Biochemist: What is the target, and what sort of site does it offer?

Structural biologist: It is an EthD domain-containing protein from Actinomycetes. The site spans helices, strands and loops, with both hydrophobic and charged side chains.

Biochemist: The binder is a nanobody, numbered sequentially along its chain.

The target sequence is: MIKIVSLMSRRPGLTMDEFIAYYEEKHVPLVSRLLPFYSDYRRNFAVEGTEHRTGHMAPGRATERLFDVMTELTYESEEMYRKTVDALAGKEIGRIIAEDEARFLDRSSIRTYIVNERR

The starting nanobody is: EVQLVESGGGLVQPGGSLTLSCAASGFNIRFYAMAWYRQAPGKKRELVAGVYFGREWYYMDSVKGRFTISRDNAKNSVYLQMNSLRAEDTAVYYCAAEFQSMYAPPIDYWGQGTLVTVSS

This is the structural model for those sequences.
């Protein structure tokens, strides 16, 4: 099992509502058709004004939100993960996905991690 | 198969110019971060210049004003114009492509490198 966490900001000029609508109504169906290798796909949108100070932040540091969405992807196996990587490296699927991401994301803001999930 | 092939390296005198080329195959460079790195003998590989979606996002301080990164999407190629070359620019120069995605961590592809020697 491989879990990916991606932190991203919306394209400048979009409202949060427009961003959510595009992601959910346009991008998610596209991903489901072209990159169907995940076993779980979760989009967690930051709620405006809920950045809480919990006493561990450095004094005087701004509480600026670092992302608009945190997306989680789970792949059941290394094989399914590798299929996703290979598809994205291809000219057709990779181009289509990159162009669609540019419609709603600031693609320079994307930060993606393989994570160890604990419960 | 993803390939990056550098060319245009060679021997040049100080103050001279060279143009490096990187021909890409197996992917469309316009959707990827493209960069030039260099490695001098006994030193770590260092980022020289980078471009993303046609924007120059990086030049190392010692090459600013002397080097220019560019790309030609129709030829699927990236270039490094090197002017006012100095002995310190002697290195193997590598073309690199970084595939960034929300669905996987970045994957880096590297060329084999082209040698630039700046000496009398």
């Amino acid at each position: 099992m491989i879990k990916i966490v991606s932190l991203m900001s919306r394209r400048p000029g979009l409202t949060m509502d427009e961003f959510i609508a595009y992601y959910e109504e346009k991008h998610v169906p596209l991903v489901s058709r072209l990159l169907p290798f995940y076993s779980d796909y979760r989009r967690n949108f930051a709620v405006e004004g809920t950045e809480h100070r919990t006493g561990h932040m450095a004094p005087g540091r701004a509480t600026e939100r670092l992302f608009d969405v945190m997306t989680e992807l789970t792949y059941e196996s290394e094989e399914m993960y590798r299929k996703t990587v290979d598809a994205l490296a291809g000219k057709e699927i990779g181009r289509i996905i990159a162009e669609d991401e540019a419609r709603f994301l600031d693609r320079s803001s994307i930060r993606t991690y393989i994570v160890n999930e604990r419960r | 198969e993803v390939q990056l092939v550098e060319s245009g390296g060679g021997l040049v005198q100080p103050g001279g110019s060279l143009t490096l080329s990187c021909a890409a195959s197996g992917f469309n460079i316009r959707f990827y971060a493209m960069a030039w790195y260099r490695q001098a003998p006994g030193k770590k590989r260092e980022l020289v210049a980078g471009v993303y979606f046609g924007r120059e996002w990086y030049y190392m301080d010692s090459v600013k004003g002397r080097f220019t990164i560019s790309r030609d999407n129709a030829k699927n190629s990236v270039y490094l114009q090197m002017n006012s070359l100095r002995a310190e620019d002697t290195a193997v120069y590598y073309c690199a492509a970084e595939f960034q995605s929300m669905y996987a961590p970045p994957i880096d592809y590297w060329g084999q490198g082209t040698l630039v020697t700046v000496s009398s």

How are the variants judged?

Structural biologist: Structures and outcomes alike come from comparing computed models, not from measurements. Each variant is built on the best design so far, the baseline, and replaces it only by doing better. Mutations are always in the binder, and the residues they contact are the target's.

Biochemist: I can only afford variants that improve binding. Does Gln100Arg with Met102Ala, in CDR3, qualify?

Structural biologist: The starting design has no reliable placement, so its contacts are unknown. The pair qualifies: predicted binding goes up, and it becomes the baseline. Arg100 hydrogen-bonds to target Arg107 through its backbone and also bonds to the backbone of Ser108, despite lying near positively charged Arg111. Ala102 rests on Met8, its backbone bonding to Ser6. A smaller residue may let the loop settle, but neither mutation is tested alone.

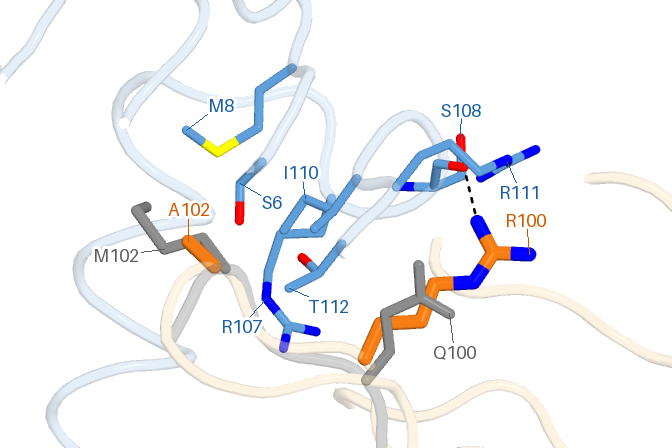
Met102Ala and Gln100Arg near target Ser6, Met8, Arg107 and Ser108, with old side chains gray, new ones orange and target residues blue. Only one of the repeated predictions is pictured each time, with dashes for its possible hydrogen bonds; the description keeps to bonds found in a majority of the models.

Biochemist: How do Phe53Glu, Tyr103Leu and Ala104Ile alter the interaction?

Structural biologist: Phe53, in CDR2, lies against Arg107. In CDR3, Tyr103 hydrogen-bonds to His27 amid Val31, Leu35, Leu73, Leu88 and Ile97, while Ala104 touches Tyr81. The modelled interaction is enhanced, and all three are kept. Glu53 only grazes Arg107. Leu103 retains Val31, Leu73, Leu88 and a backbone bond to Tyr75. Ile104 spreads across Tyr81, Thr84, Val85 and Leu88, so fuller coverage of that largely hydrophobic helix face may contribute.

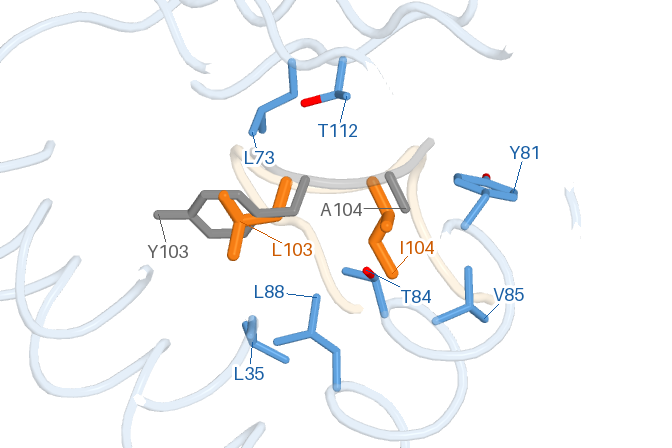
Tyr103Leu and Ala104Ile with target Leu73, Tyr81, Thr84, Val85 and Leu88.

Biochemist: Does Arg100Gly with Ile107Lys bring stronger binding than the baseline?

Structural biologist: Arg100 bonds to target Arg107 and Ser108, and binder Ile107 touches Ala89. No, predicted binding weakens. Gly100 loses the Ser108 bond, Lys107 hardly reaches Ala89, and binder Ile104 loses Tyr81 and Thr84. A flexible glycine and a charge replacing a hydrophobic group may together loosen CDR3.

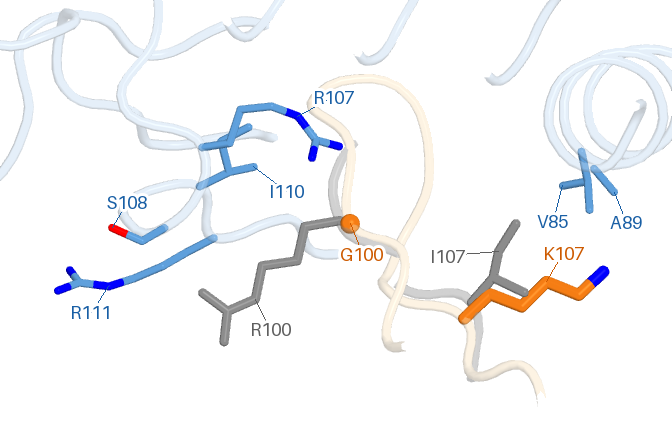
Arg100Gly and Ile107Lys with target Ala89, Arg107 and Ser108.

Biochemist: Is Ile29Phe, in CDR1, a favorable change?

Structural biologist: Ile29 has no consistent contact with the target. Yes, the prediction is favorable, and the mutation stays. Phe29 has no consistent contact either, but binder Asn28 now touches Lys91 and bonds to its backbone, while binder Tyr52 bonds to Arg107. The effect looks indirect, perhaps through the shape of CDR1.

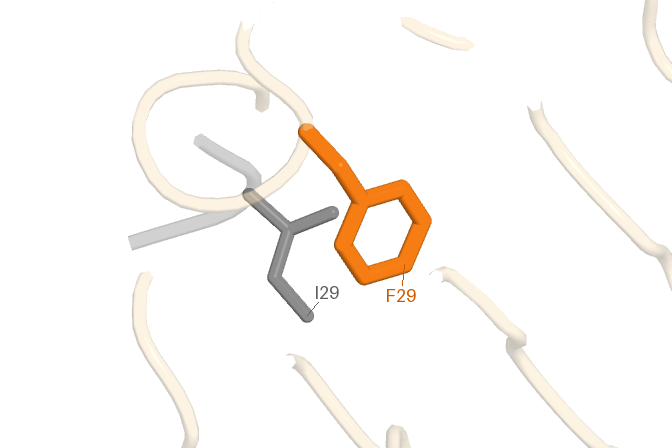
Ile29Phe, with no target residue near enough to be drawn.

Biochemist: Should Phe31Asn with Ala102Met be considered a downgrade?

Structural biologist: Phe31, in CDR1, covers Arg95, Ala98 and Glu99. Ala102 sits on Met8, with backbone bonds to Ser6 and Glu101. Yes, a large predicted downgrade. Asn31 keeps only Ala98. Met102 adds Tyr23, His27, Phe104 and Leu105 but loses the bond to Glu101. Lost aromatic packing or crowding around the methionine could outweigh those additions.

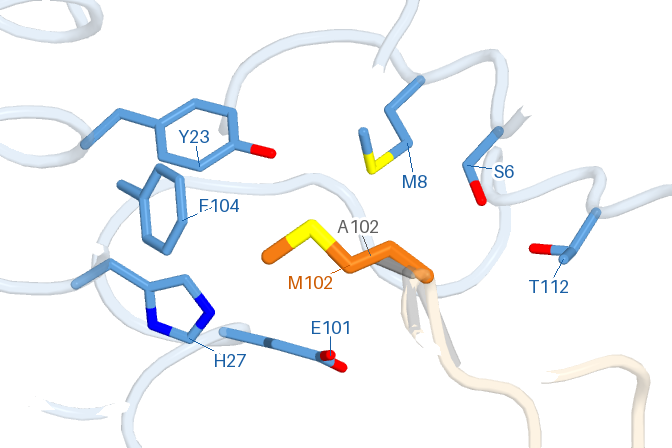
Ala102Met with target Ser6, Met8, Tyr23, His27 and Glu101.

Biochemist: Is Phe99Glu predicted to strengthen or weaken binding?

Structural biologist: Phe99, in CDR3, leans on Ala98. The mutation is predicted to weaken binding. Glu99 merely brushes Leu88, binder Leu103 loses its Tyr75 bond, and Ile104 loses Thr84. A carboxylate is costly to strip of water and probably suits these nonpolar neighbors poorly.

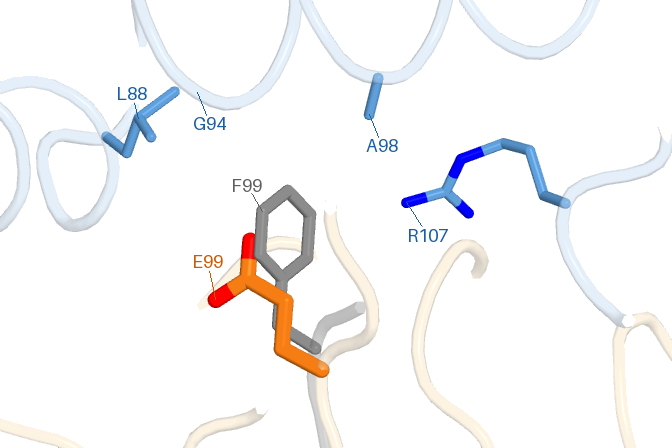
Phe99Glu with target Leu88, Gly94, Ala98 and Arg107.

Biochemist: Does the reversion Leu103Tyr qualify as an improvement?

Structural biologist: Leu103 nestles among Val31, Leu73 and Leu88. It doesn't qualify; predicted binding is flat, so leucine stays. Tyrosine regains Leu35, Ile97 and the His27 hydrogen bond, while binder Ala102 loses its bond to Glu101. The pocket seems to accept either residue, which suggests the earlier gain owes more to Phe53Glu or Ala104Ile.

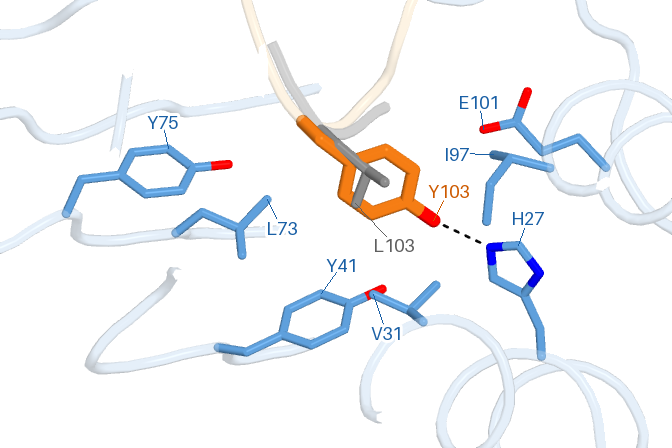
Leu103Tyr with target His27, Val31, Leu73, Tyr75 and Ile97.

Biochemist: What do Arg55Gly and Phe99Leu do to the interaction?

Structural biologist: Arg55, in CDR2, has no lasting target contact, and Phe99 touches Ala98. The computed interaction is enhanced, making this the baseline. Gly55 also lacks a partner, but Leu99 fits against Leu88 and Ala89, and binder Ser101 bonds to target Glu101. Binder Tyr52 and Arg100 give up hydrogen bonds. Leucine may suit that nonpolar patch better, though the CDR2 change could also contribute.

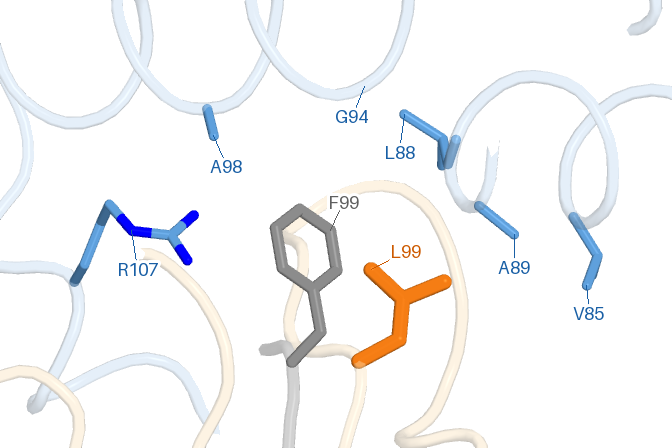
Phe99Leu with target Leu88, Ala89 and Ala98.

Biochemist: Does stronger binding result from Gly26Tyr with Leu103Arg?

Structural biologist: Gly26, in CDR1, skims Ala89 and Lys91, while Leu103 occupies its hydrophobic pocket. No, predicted binding weakens sharply. Tyr26 finds no stable partner. Arg103 bonds to Tyr41 but loses Leu88, and binder Leu99 loses its packing. One hydrogen bond probably cannot repay burying a charge, although Tyr26 may share the blame.

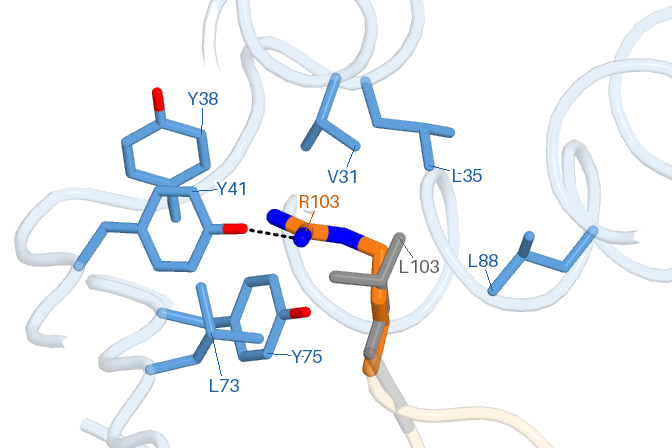
Leu103Arg with target Val31, Tyr41, Leu73 and Leu88.

Biochemist: Is the combination of Gly26Arg, Phe27Ser and Tyr32Val favorable?

Structural biologist: All three CDR1 residues make only glancing contact, around Ala89. No, it is predicted to be strongly unfavorable. Arg26 stays peripheral, Ser27 bonds to the backbones of Ala89 and Gly90, and Val32 meets Arg107 and Ser108. Meanwhile binder Phe31 loses Ala98, Glu99 and its backbone bond to Arg107. CDR1 appears to rearrange at Phe31's expense.

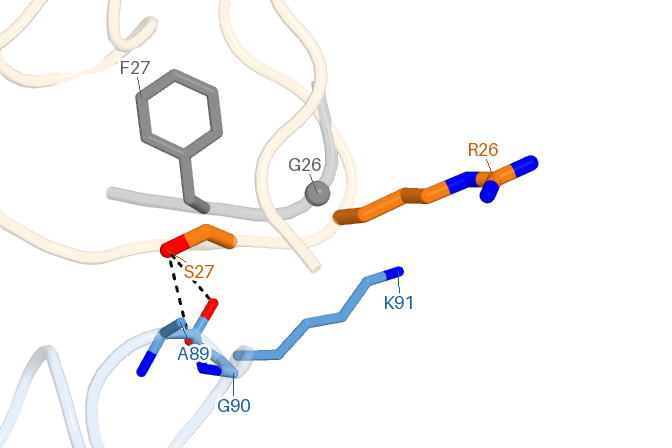
Phe27Ser and Gly26Arg with target Ala89, Gly90 and Lys91.

Biochemist: Is Asn28Tyr with Arg100Asp a downgrade from the baseline?

Structural biologist: Asn28 touches Lys91 and Arg95 and bonds to the Lys91 backbone. Arg100 now lies on Ile110, near Arg111. Yes, the model makes it a downgrade. Tyr28 keeps only Arg95, Asp100 scarcely reaches Arg107, and binder Ser101 loses its Glu101 bond. An acid might seem attractive near Arg111, but short aspartate may sacrifice the packing that arginine provides. The two effects aren't separated.

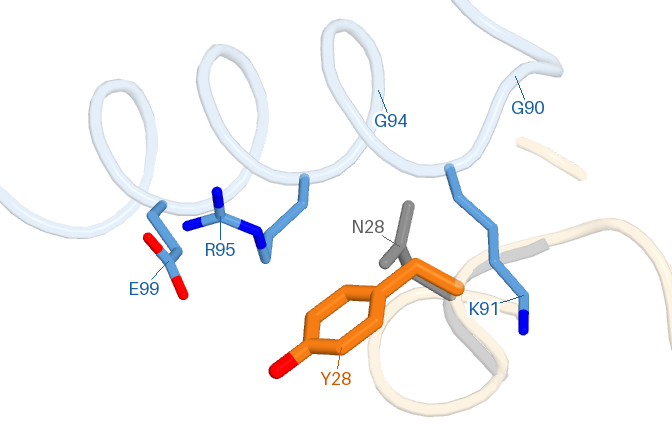
Asn28Tyr with target Lys91, Gly94 and Arg95.

Biochemist: Is Phe31Tyr expected to strengthen or weaken binding?

Structural biologist: Phe31 rests on Ala98 and Glu99, its backbone bonded to Arg107. The change is expected to weaken binding. Tyr31 keeps those contacts, though binder Arg100 loses Ile110. The contacts don't clearly explain why the added hydroxyl hurts.

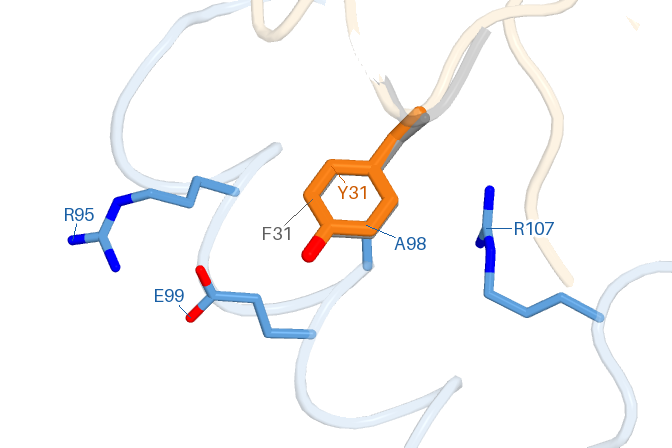
Phe31Tyr with target Arg95, Ala98, Glu99 and Arg107.

Biochemist: Does Phe31Asn with Ile107Tyr earn a place in my budget?

Structural biologist: Phe31 has the contacts just described, and binder Ile107 lightly brushes Tyr81 and Val85. The pair doesn't; predicted binding falls steeply. Asn31 keeps Ala98 and bonds to the Gly94 backbone but loses Glu99 and Arg107, while Tyr107 settles on Val85. Both variants containing Asn31 fare badly, which points to the missing ring without isolating it.

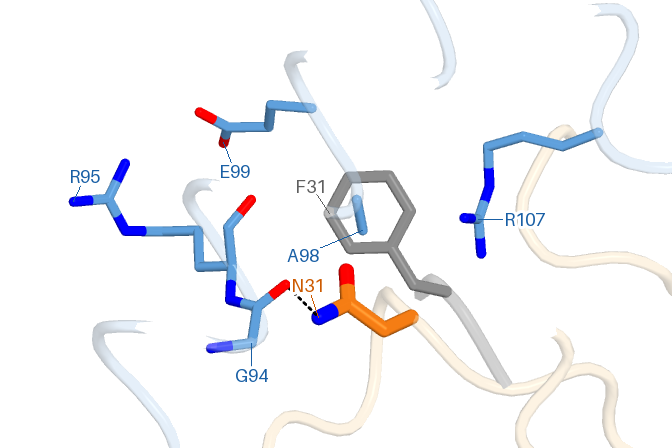
Phe31Asn with target Gly94, Ala98, Glu99 and Arg107.

Biochemist: How does the interaction respond to Tyr32Trp with Ser101Arg?

Structural biologist: Tyr32 grazes Leu88 and Ala89. Binder Ser101 hydrogen-bonds to target Glu101 and, through its backbone, Thr112. The modelled interaction is greatly diminished. Trp32 remains marginal. Arg101 keeps Thr112 and reaches Leu88 and Gly94, but loses the Glu101 bond and approaches Arg107. Bulk and charge repulsion are plausible causes, with tryptophan's share unknown.

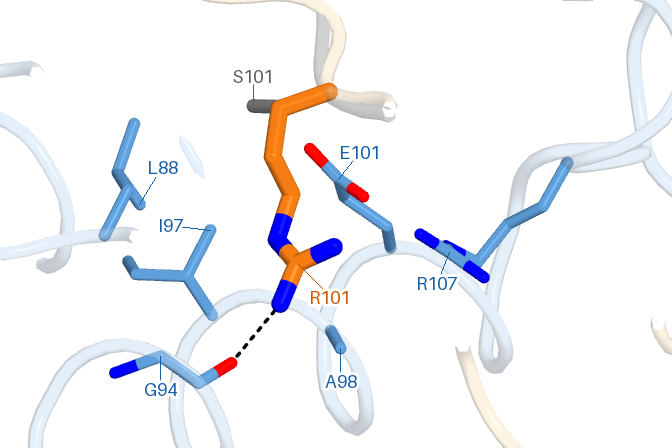
Ser101Arg with target Leu88, Gly94, Glu101 and Arg107.

Biochemist: Does Gly26Ser with Leu99Lys bind more strongly than the baseline?

Structural biologist: Gly26 skims Ala89 and Lys91, and Leu99 lies against Leu88 and Ala89. No, predicted binding is far weaker. Ser26 has no steady partner, and Lys99 trades the packing for a bond to the Leu88 backbone. Together with Phe99Glu, this suggests that position 99 disfavors either charge, though Ser26 may also matter.

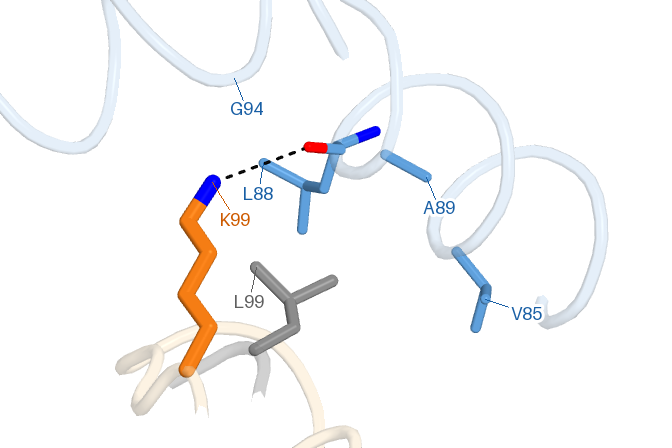
Leu99Lys with target Val85, Leu88 and Ala89.

Biochemist: Would you call Pro105Glu favorable?

Structural biologist: Pro105, in CDR3, touches Tyr81 and Ile114. The prediction is neutral, so proline stays. Glu105 keeps Ile114 and makes a backbone bond to Tyr81. Elsewhere, binder Leu99 loses its packing and Ser101 its Glu101 bond, while Phe31, Glu53 and Arg100 gain contacts. These shifts may cancel out.

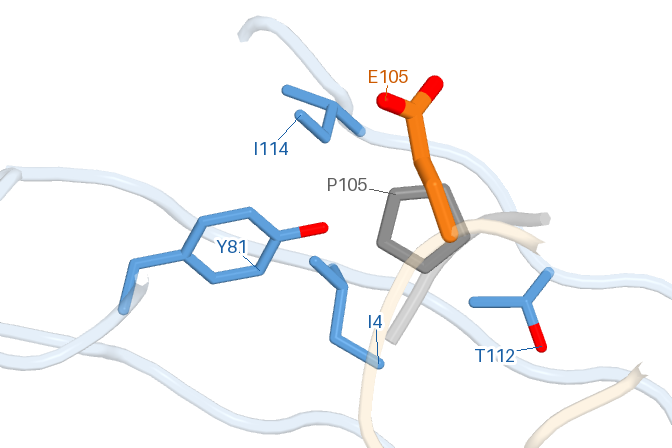
Pro105Glu with target Ile4, Tyr81 and Ile114.

Biochemist: Should Ile104Met count as a downgrade?

Structural biologist: Ile104 covers Tyr81, Thr84, Val85 and Leu88. Yes, a predicted downgrade. Met104 holds only Val85 and Leu88, and binder Leu99 and Ser101 lose contacts too. Branched isoleucine probably matches this helix face better than flexible methionine, although both are hydrophobic.

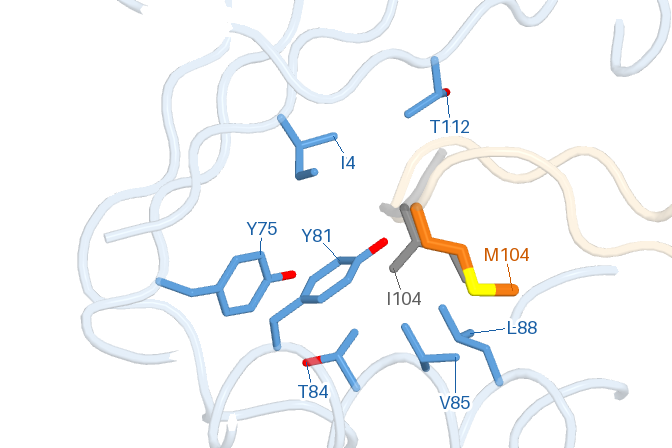
Ile104Met with target Tyr81, Thr84, Val85 and Leu88.

Biochemist: Is Asn28Ala predicted to strengthen or weaken binding?

Structural biologist: Asn28 touches Lys91 and Arg95 and bonds to the Lys91 backbone. The mutation is predicted to strengthen binding and is carried forward. Ala28 keeps only Arg95, so the contacts don't explain the gain. Perhaps asparagine's hydrogen bond fails to repay the cost of removing its amide from water.

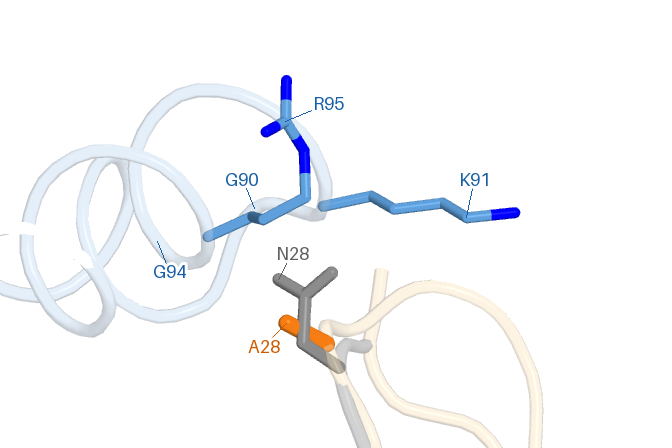
Asn28Ala with target Lys91, Gly94 and Arg95.

Biochemist: Does Leu103Asp qualify for my budget?

Structural biologist: Leu103 sits among Val31, Leu73 and Leu88, its backbone bonded to Tyr75. It doesn't qualify; predicted binding drops sharply. Asp103 keeps Leu73 and the backbone bond but loses Val31 and Leu88, and lies near target Glu101. Burying an acid beside another acid is the likely penalty.

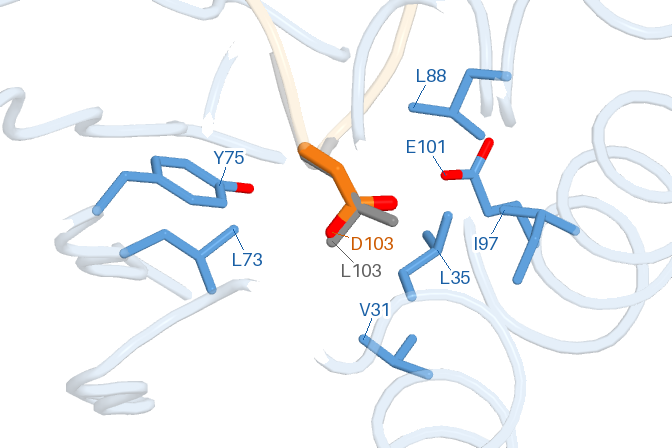
Leu103Asp with target Val31, Leu73, Leu88 and Glu101.

Biochemist: Which design is best overall?

Structural biologist: The one carrying Asn28Ala, Ile29Phe, Phe53Glu, Arg55Gly, Phe99Leu, Gln100Arg, Met102Ala, Tyr103Leu and Ala104Ile. Its predicted binding is far better than the starting design's, and its interface is modelled with confidence.

Its sequence is: EVQLVESGGGLVQPGGSLTLSCAASGFAFRFYAMAWYRQAPGKKRELVAGVYEGGEWYYMDSVKGRFTISRDNAKNSVYLQMNSLRAEDTAVYYCAAELRSALIPPIDYWGQGTLVTVSS

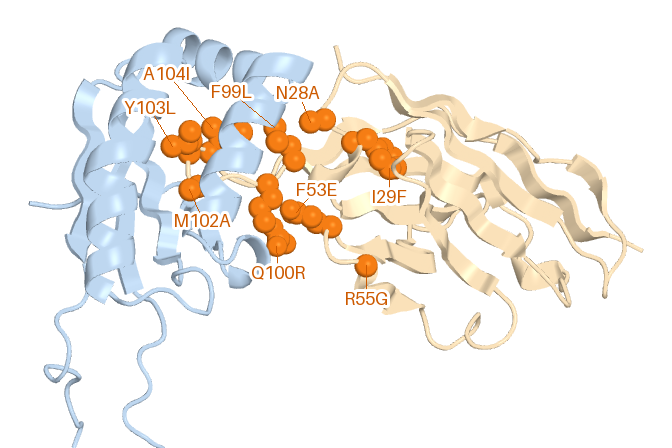
The whole final complex, with the target pale blue, the binder pale orange and side chains that differ from the start as orange spheres.

Biochemist: So what does this target want from a binder?

Structural biologist: The predictions favor an interface carried by CDR3, with backbone hydrogen bonds from binder residues 101 to 103 to the target's strand residues Thr112, Ser6 and Tyr75. They favor small side chains at 101 and 102, flanked by well-fitted hydrophobic ones: leucine at 99 against Leu88 and Ala89, leucine or tyrosine at 103 among Val31, Leu73 and Leu88, and isoleucine at 104 along the Tyr81 helix. Binder Arg100 lies on Ile110, and position 105 accepts proline or glutamate.

Outside CDR3, they favor phenylalanine at 31 against Ala98 and Glu99, alanine at 28 beside Arg95, and phenylalanine at 29, apparently as indirect support. Binder Glu53 forms a salt bridge with Arg107 in the final model, though its own contribution is untested.

They disfavor charge at 99 or 103, methionine at 104, and even tyrosine in place of Phe31. Bulk at 101 or 102 and replacement of Gly26 or Arg100 also look risky, though that evidence comes from combined mutations. An extra hydrogen bond is generally a poor trade in these models when it costs hydrophobic fit.